Mutating a nanobody against a DUF1871 domain-containing protein

The nanobody covers a largely helical surface, edged by loops, on a DUF1871 domain-containing protein from Bacillaceae. The patch mixes nonpolar side chains with acidic and other polar ones. Every structure here is modeled, and every binding outcome is a prediction drawn from a model, not a measurement.

Target sequence: MNPIAKTNLQLADILMGWDPFRIGAGQYDTEMADIIQAVHETDNLETLVRKIRAIFELSFEELLPREEIEPIASALLAVKENSSCDLPFQR

Starting nanobody: EVQLVESGGGLVQAGGSLRLSCAASGSIDKILSMRWYRQAPGKQRELVASITSGGTTNYVDSVKGRFTISRDNAENTLYLQMNSLKPEDTAVYYCWDFIVGERVGPYWGQGTQVTVSS

Backbone model:
């Protein structure tokens, strides 16, 4: 499997389990694509948190608390770091 | 490369039925959700129906009870059954697949014309 495709599938798996407005699976496809793009654009947690918040504010016109975003943003960055840099297996 | 091909459009009298198909081919890693959009002359493209990988469906109010979206996961094929067609359903219908792979995001078909005469 292409390494980039593997990373994106892992990011998508994390995002599919995240339903912050409780509106159901499949209601966040556009946001998911934008979030995955944002993950590839930055390694900085605070920057990613702001990007995700902005994506959701544009789509839903509601504030998503930073405390709900930080854990998912951290998990997404960890997936990217393990996949894109050929880092040693962490143990 | 992923390609989406619609078929099943055409000219039909009001009250009639059509079934649209959208077949996906190429290097497909995972299709998450699928949608039908339509664009009438002089109007913005609008969502008609959607279906998730888990089978959850949604429809725009103007087609509820008349249109049914379905998917065949084994063949990566999306369908739209359109019953009780009205002249206002006249539009180019586009399929839309959200695919996760090396590229993430939507792919669009070329569109198929549906014309409903009164």
């Amino acid at each position: 499997m292409n390494p980039i495709a593997k990373t994106n599938l892992q990011l998508a798996d994390i995002l599919m389990g995240w339903d912050p407005f409780r509106i159901g699976a499949g209601q966040y496809d556009t946001e998911m694509a934008d979030i995955i793009q944002a993950v590839h654009e930055t390694d900085n947690l605070e920057t990613l948190v702001r990007k995700i918040r902005a994506i959701f504010e544009l789509s839903f016109e509601e504030l998503l608390p930073r405390e709900e975003i930080e854990p998912i943003a951290s998990a997404l960055l960890a997936v990217k770091e393990n996949s894109s840099c050929d880092l040693p297996f962490q143990r | 490369e992923v390609q989406l091909v619609e078929s099943g459009g055409g000219l039909v009298q009001a009250g009639g039925s059509l079934r649209l198909s959208c077949a996906a081919s190429g290097s497909i890693d995972k299709i998450l959700s699928m949608r039908w959009y339509r664009q009438a002359p002089g109007k913005q493209r609008e969502l008609v129906a959607s279906i998730t990988s888990g089978g959850t469906t949604n429809y725009v109010d103007s087609v509820k009870g008349r249109f049914t979206i379905s998917r065949d996961n084994a063949e990566n094929t999306l369908y739209l059954q359109m019953n009780s067609l009205k002249p206002e359903d006249t539009a180019v219908y586009y399929c839309w697949d959200f695919i996760v792979g090396e590229r993430v995001g939507p792919y669009w078909g070329q569109g198929t014309q549906v014309t409903v005469s009164s």

Numbering is sequential along each chain. The binder's CDR1 loop initially meets target Leu9, Asp13, Met16, Asp29 and Met32, while CDR3 reaches from target Asn2 to Ile36. Each mutant is made from the running best and compared with it, beginning with the starting nanobody.

1. Problem: Would D29F and R35K, both in CDR1, tighten or loosen the predicted grip on the target? Solution: Tighten it. Binder Asp29 grazes target Ala5, whereas Phe29 grazes target Leu9, and binder Ile28 now settles against Ala5. Lys35 gives up Arg35's salt bridge to target Asp29. Removing a charge beside a nonpolar patch may outweigh that loss, though neither mutation is tested alone. This mutant becomes the running best.

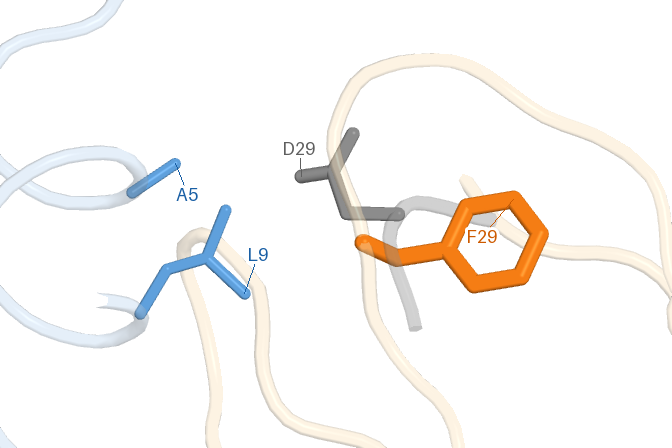
D29F near target Ala5 and Leu9, with the old side chain gray, the new one orange and target residues blue. In every panel, a dashed line is a polar contact in that particular model; the discussion ignores those that don't recur across predictions.

2. Problem: Classify the predicted effect of K30W in CDR1 and F98R in CDR3 on binding as increased, decreased or unchanged. Solution: Sharply decreased. Binder Lys30 forms a salt bridge with target Asp13, and binder Phe98 lies against target Asp29 and Ala33. The mutant has no reliable modeled placement, but losing both the charge pairing and the flat ring is a plausible cause.

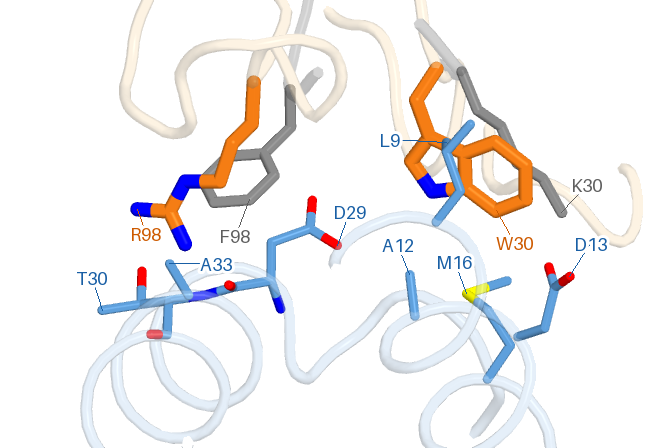
K30W and F98R laid onto the earlier design's pose, near target Asp13, Asp29 and Ala33.

3. Problem: In the model, do the CDR3 mutations F98L and E102D compromise recognition of the target? Solution: Yes, severely. Binder Glu102 hydrogen-bonds to target Asn2, rests on Ile4 and makes a backbone hydrogen bond with Asn8. Aspartate keeps the charge with less reach, while leucine lacks Phe98's broad face. No convincing complex emerges, so either change could be responsible.

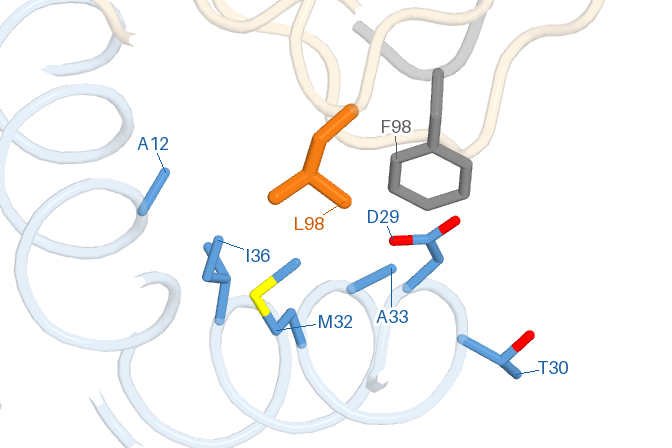
F98L among target Asp29, Met32 and Ala33.

4. Problem: Would the mutant with F98D and G101L in CDR3 be expected to outcompete the running best? Solution: No, it would plausibly lose by a wide margin. Binder Gly101 makes a backbone hydrogen bond with target Asn8, which leucine might disturb. Aspartate at 98 would also bring negative charge toward target Asp29. Both ideas are inferences, since the mutant's position is uncertain.

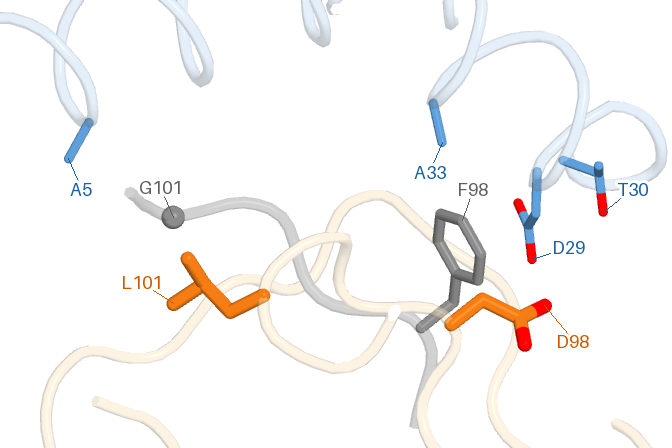
F98D and G101L laid onto the earlier design's pose, near target Ala5, Asp29 and Ala33.

5. Problem: Do F29H and K30G in CDR1 do anything to predicted binding? Solution: Yes, they weaken it. Binder His29 sits against target Ala5 and Leu9, a fuller contact than Phe29 makes. However, Gly30 only brushes Leu9 and cannot pair with target Asp13. Binder Ile28 also leaves Ala5, and Glu102 loses its backbone bond to target Asn8. The new packing apparently cannot repay these losses.

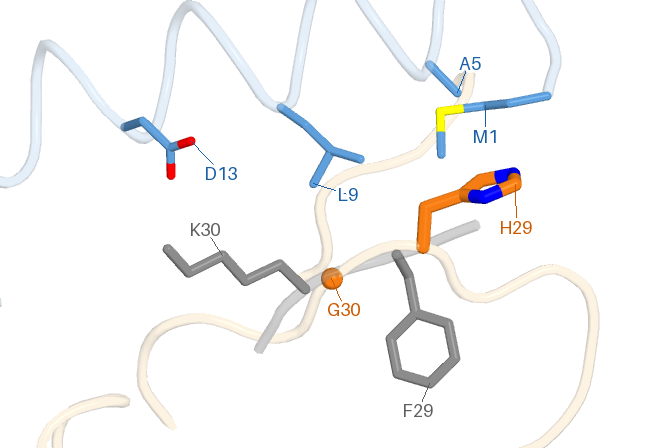
F29H and K30G beside target Ala5, Leu9 and Asp13.

6. Problem: Would S33T in CDR1 and V104L in CDR3 tighten or loosen the modeled grip? Solution: Loosen it greatly. Binder Ser33 hydrogen-bonds to target Asp29, and binder Val104 nestles against target Asn8, Ala33 and Ile36. Each mutation adds just one carbon, yet the model cannot place the mutant with confidence. One or both sites may be sensitive to shape.

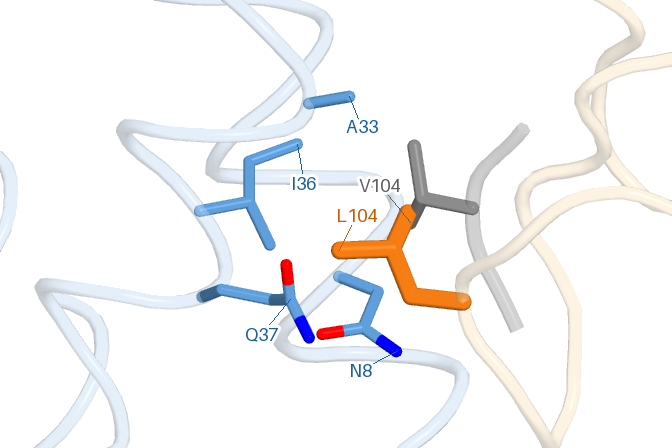
V104L beside target Asn8, Ala33 and Ile36.

7. Problem: Is predicted binding increased, decreased or unchanged by S33D and F98L? Solution: Greatly decreased. Binder Asp33 touches target Asp29 and makes a backbone hydrogen bond with it, but this puts like charges together. Binder Leu98 keeps contact with target Ala33 while losing Asp29, and Ile28 leaves target Ala5. New hydrogen bonds from binder Ser53 to target Asp29 and from binder Thr56 to target Gln27 do not compensate. Repulsion and reduced packing probably both contribute.

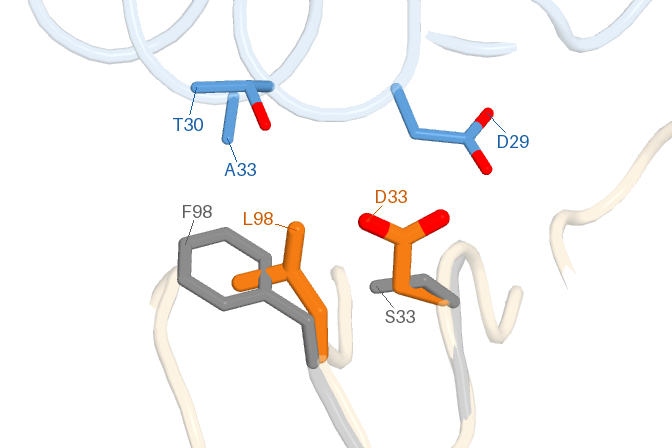
S33D and F98L near target Asp29, Thr30 and Ala33, with the old binder laid onto the new pose.

8. Problem: Are F29A and L32K in CDR1 predicted to compromise recognition? Solution: Yes, badly. Binder Leu32 lies against target Met16 and Met32, so lysine would bring a charge into nonpolar surroundings. Alanine also removes the Phe29 ring and its light contact with target Leu9. With no dependable model of the complex, these explanations remain tentative.

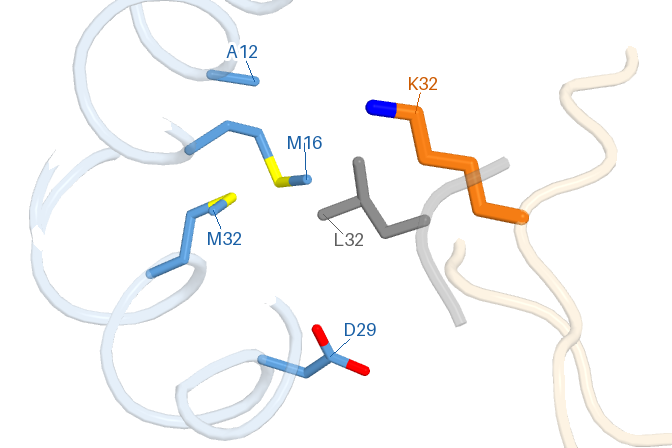
L32K laid onto the earlier design's pose, near target Met16, Asp29 and Met32.

9. Problem: Would the K30W and G101Y mutant be expected to outcompete the running best? Solution: No, it would plausibly lose. Binder Trp30 spreads over target Leu9, Ala12 and Met16, while Tyr101 meets target Ala5 and retains the backbone bond to Asn8. Binder Leu32 gains target Ala33, and Ser53 bonds to target Asp29. However, the Asp13 salt bridge disappears, binder Ser33 and Phe98 lose their contacts with Asp29, and Ile28 leaves Ala5. Aromatic packing seems a poor exchange for those interactions.

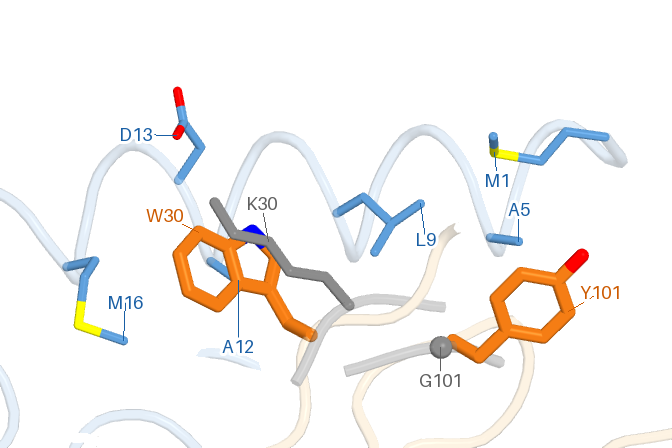
K30W and G101Y against target Ala5, Leu9, Ala12, Asp13 and Met16.

10. Problem: Do K30Y in CDR1 and V100F in CDR3 affect predicted binding at all? Solution: Yes, they weaken it drastically. Binder Val100 fits against target Asn8, Leu9 and Ala12, where phenylalanine may be too large. Tyrosine cannot reproduce Lys30's salt bridge to target Asp13. The model finds no trustworthy arrangement that could show which matters more.

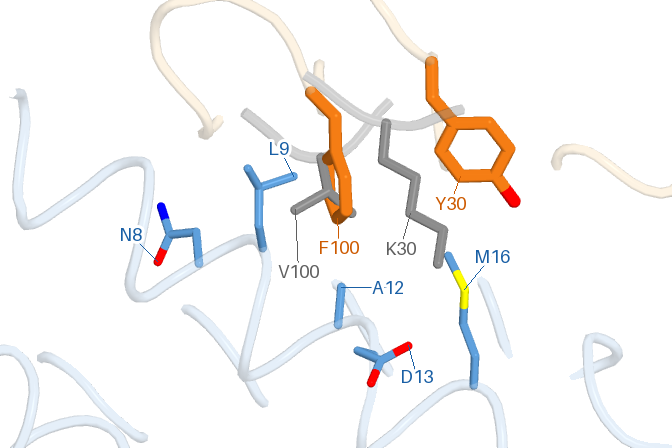
K30Y and V100F near target Asn8, Leu9, Ala12 and Asp13.

11. Problem: Would I28V and S33F in CDR1 tighten or loosen the predicted grip? Solution: Loosen it. Binder Ile28 rests on target Ala5, which the shorter valine scarcely reaches. Binder Phe33 lies against target Asp29 but has no hydroxyl to preserve serine's hydrogen bond. Thinner packing and a lost polar partner could each account for the decline.

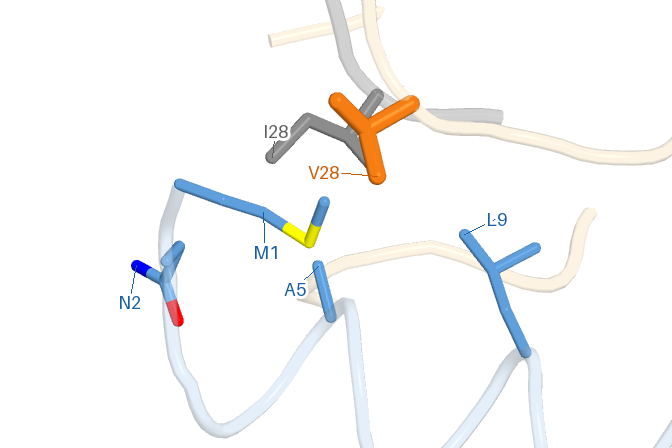
I28V near target Met1, Ala5 and Leu9.

12. Problem: Classify the predicted effect of S33D and E102M on binding as increased, decreased or unchanged. Solution: Strongly decreased. Aspartate at binder position 33 again risks repelling target Asp29. Methionine roughly matches Glu102's length but lacks the carboxylate suited to hydrogen bonding with target Asn2. The mutant's placement is unreliable, so its actual contacts cannot be read.

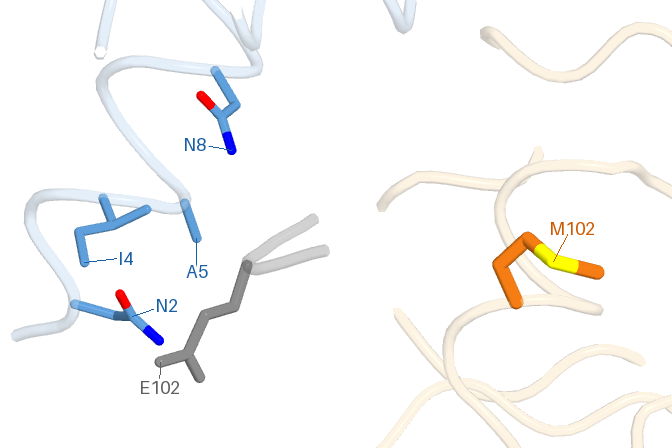
E102M laid onto the earlier design's pose, near target Asn2, Ile4 and Asn8.

13. Problem: Do F29L in CDR1 and V104T in CDR3 compromise modeled recognition? Solution: Yes, heavily. Threonine resembles binder Val104 in shape but would bring a hydroxyl toward nonpolar target Ala33 and Ile36. Leucine replaces a Phe29 ring that only skims target Leu9. No credible complex results, and the earlier contacts do not fully explain so large a drop.

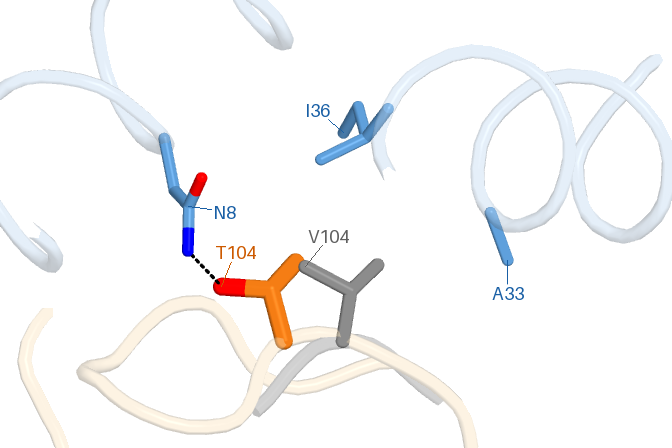
V104T beside target Asn8, Ala33 and Ile36.

14. Problem: Would the mutant with T52F in CDR2 and F98N in CDR3 be expected to outcompete the running best? Solution: No, it would plausibly fall far behind. Binder Thr52 sits against target Gly26, where a large ring might crowd the loop. Asparagine cannot supply Phe98's broad contact with target Asp29 and Ala33. The binding arrangement is unresolved, but the outcome matches every other mutant lacking Phe98.

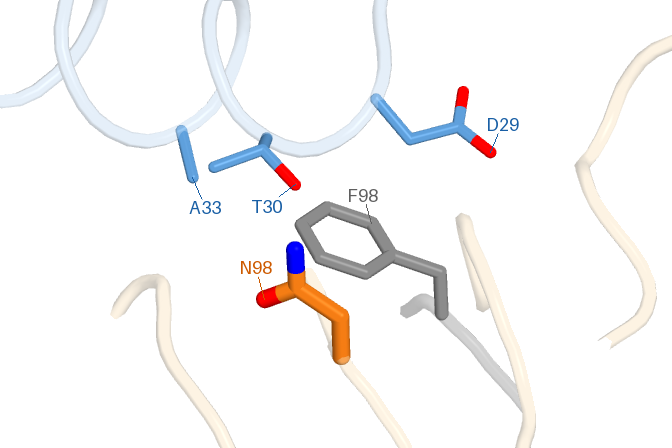
F98N near target Asp29, Thr30 and Ala33.

15. Problem: Do S53H in CDR2 and G105Q in CDR3 do anything to predicted binding? Solution: Yes, they strengthen it. Binder Ser53 hardly reaches target Met16, whereas the histidine ring lies against it. Binder position 105 makes no lasting target contact before or after, and Val104 loses its contact with target Asn8. The added packing is the likelier explanation, although an indirect effect of Gln105 remains possible. Both mutations are carried forward.

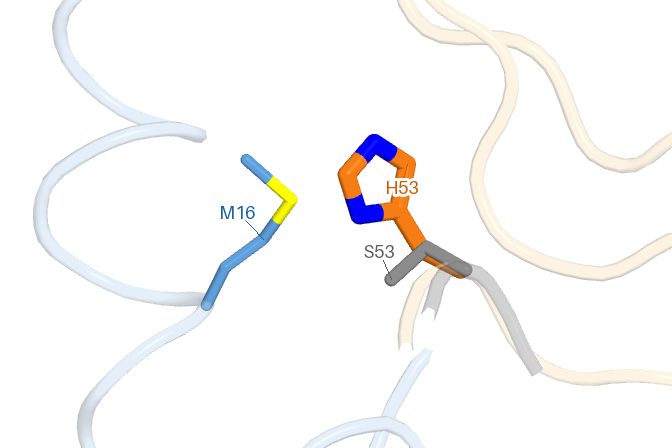
S53H beside target Met16.

16. Problem: Would L32S in CDR1 and T52V in CDR2 tighten or loosen the predicted grip? Solution: Tighten it. Binder Ser32 trades leucine's packing on target Met16, Asp29 and Met32 for a hydrogen bond to Asp29. Binder Val52 keeps threonine's contact with target Gly26. Meanwhile, binder His53 gains a hydrogen bond to the Met16 backbone, and Phe98 and Val100 close onto Met32. The smaller serine may let its neighbors settle, though the two mutations' effects cannot be separated. Both are kept.

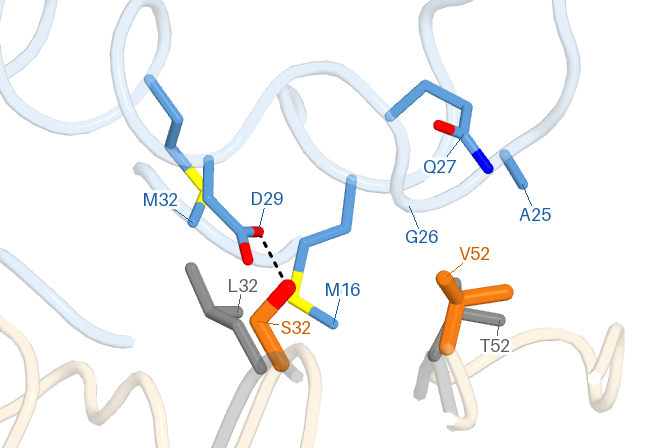
L32S and T52V near target Met16, Gly26, Asp29 and Met32.

The best design overall carries D29F, L32S, R35K, T52V, S53H and G105Q. It is predicted to bind far better than the starting nanobody, and its interface is modeled with confidence.

Final nanobody: EVQLVESGGGLVQAGGSLRLSCAASGSIFKISSMKWYRQAPGKQRELVASIVHGGTTNYVDSVKGRFTISRDNAENTLYLQMNSLKPEDTAVYYCWDFIVGERVQPYWGQGTQVTVSS

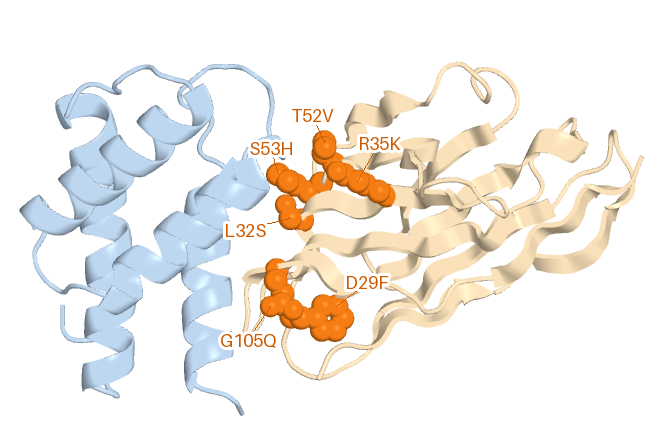
The whole final complex, with the target pale blue, the binder pale orange and side chains that differ from the start as orange spheres.

What does this target want? Because mutations come in pairs, preferences at single positions remain inferences. For the target's acidic residues, the predictions favor binder Lys30 opposite Asp13 and small hydroxyl side chains, Ser32 and Ser33, beside Asp29. For its nonpolar surface, they favor binder Phe98 against Met32 and the adjacent Asp29, compact valines at 100 and 104 against Leu9, Ala12, Ala33 and Ile36, and Ile28 against Met1 and Leu9. At the edges, binder Gly101 and Glu102 supply backbone bonds to target Asn8, Glu102 reaches target Asn2, His53 covers target Met16, and Val52 meets target Gly26.

The predictions disfavor placing acidic side chains near target Asp29, replacing binder Phe98, Ser33 or Glu102, enlarging the CDR3 valines or making Val104 polar, and trading the Lys30 salt bridge for aromatic bulk.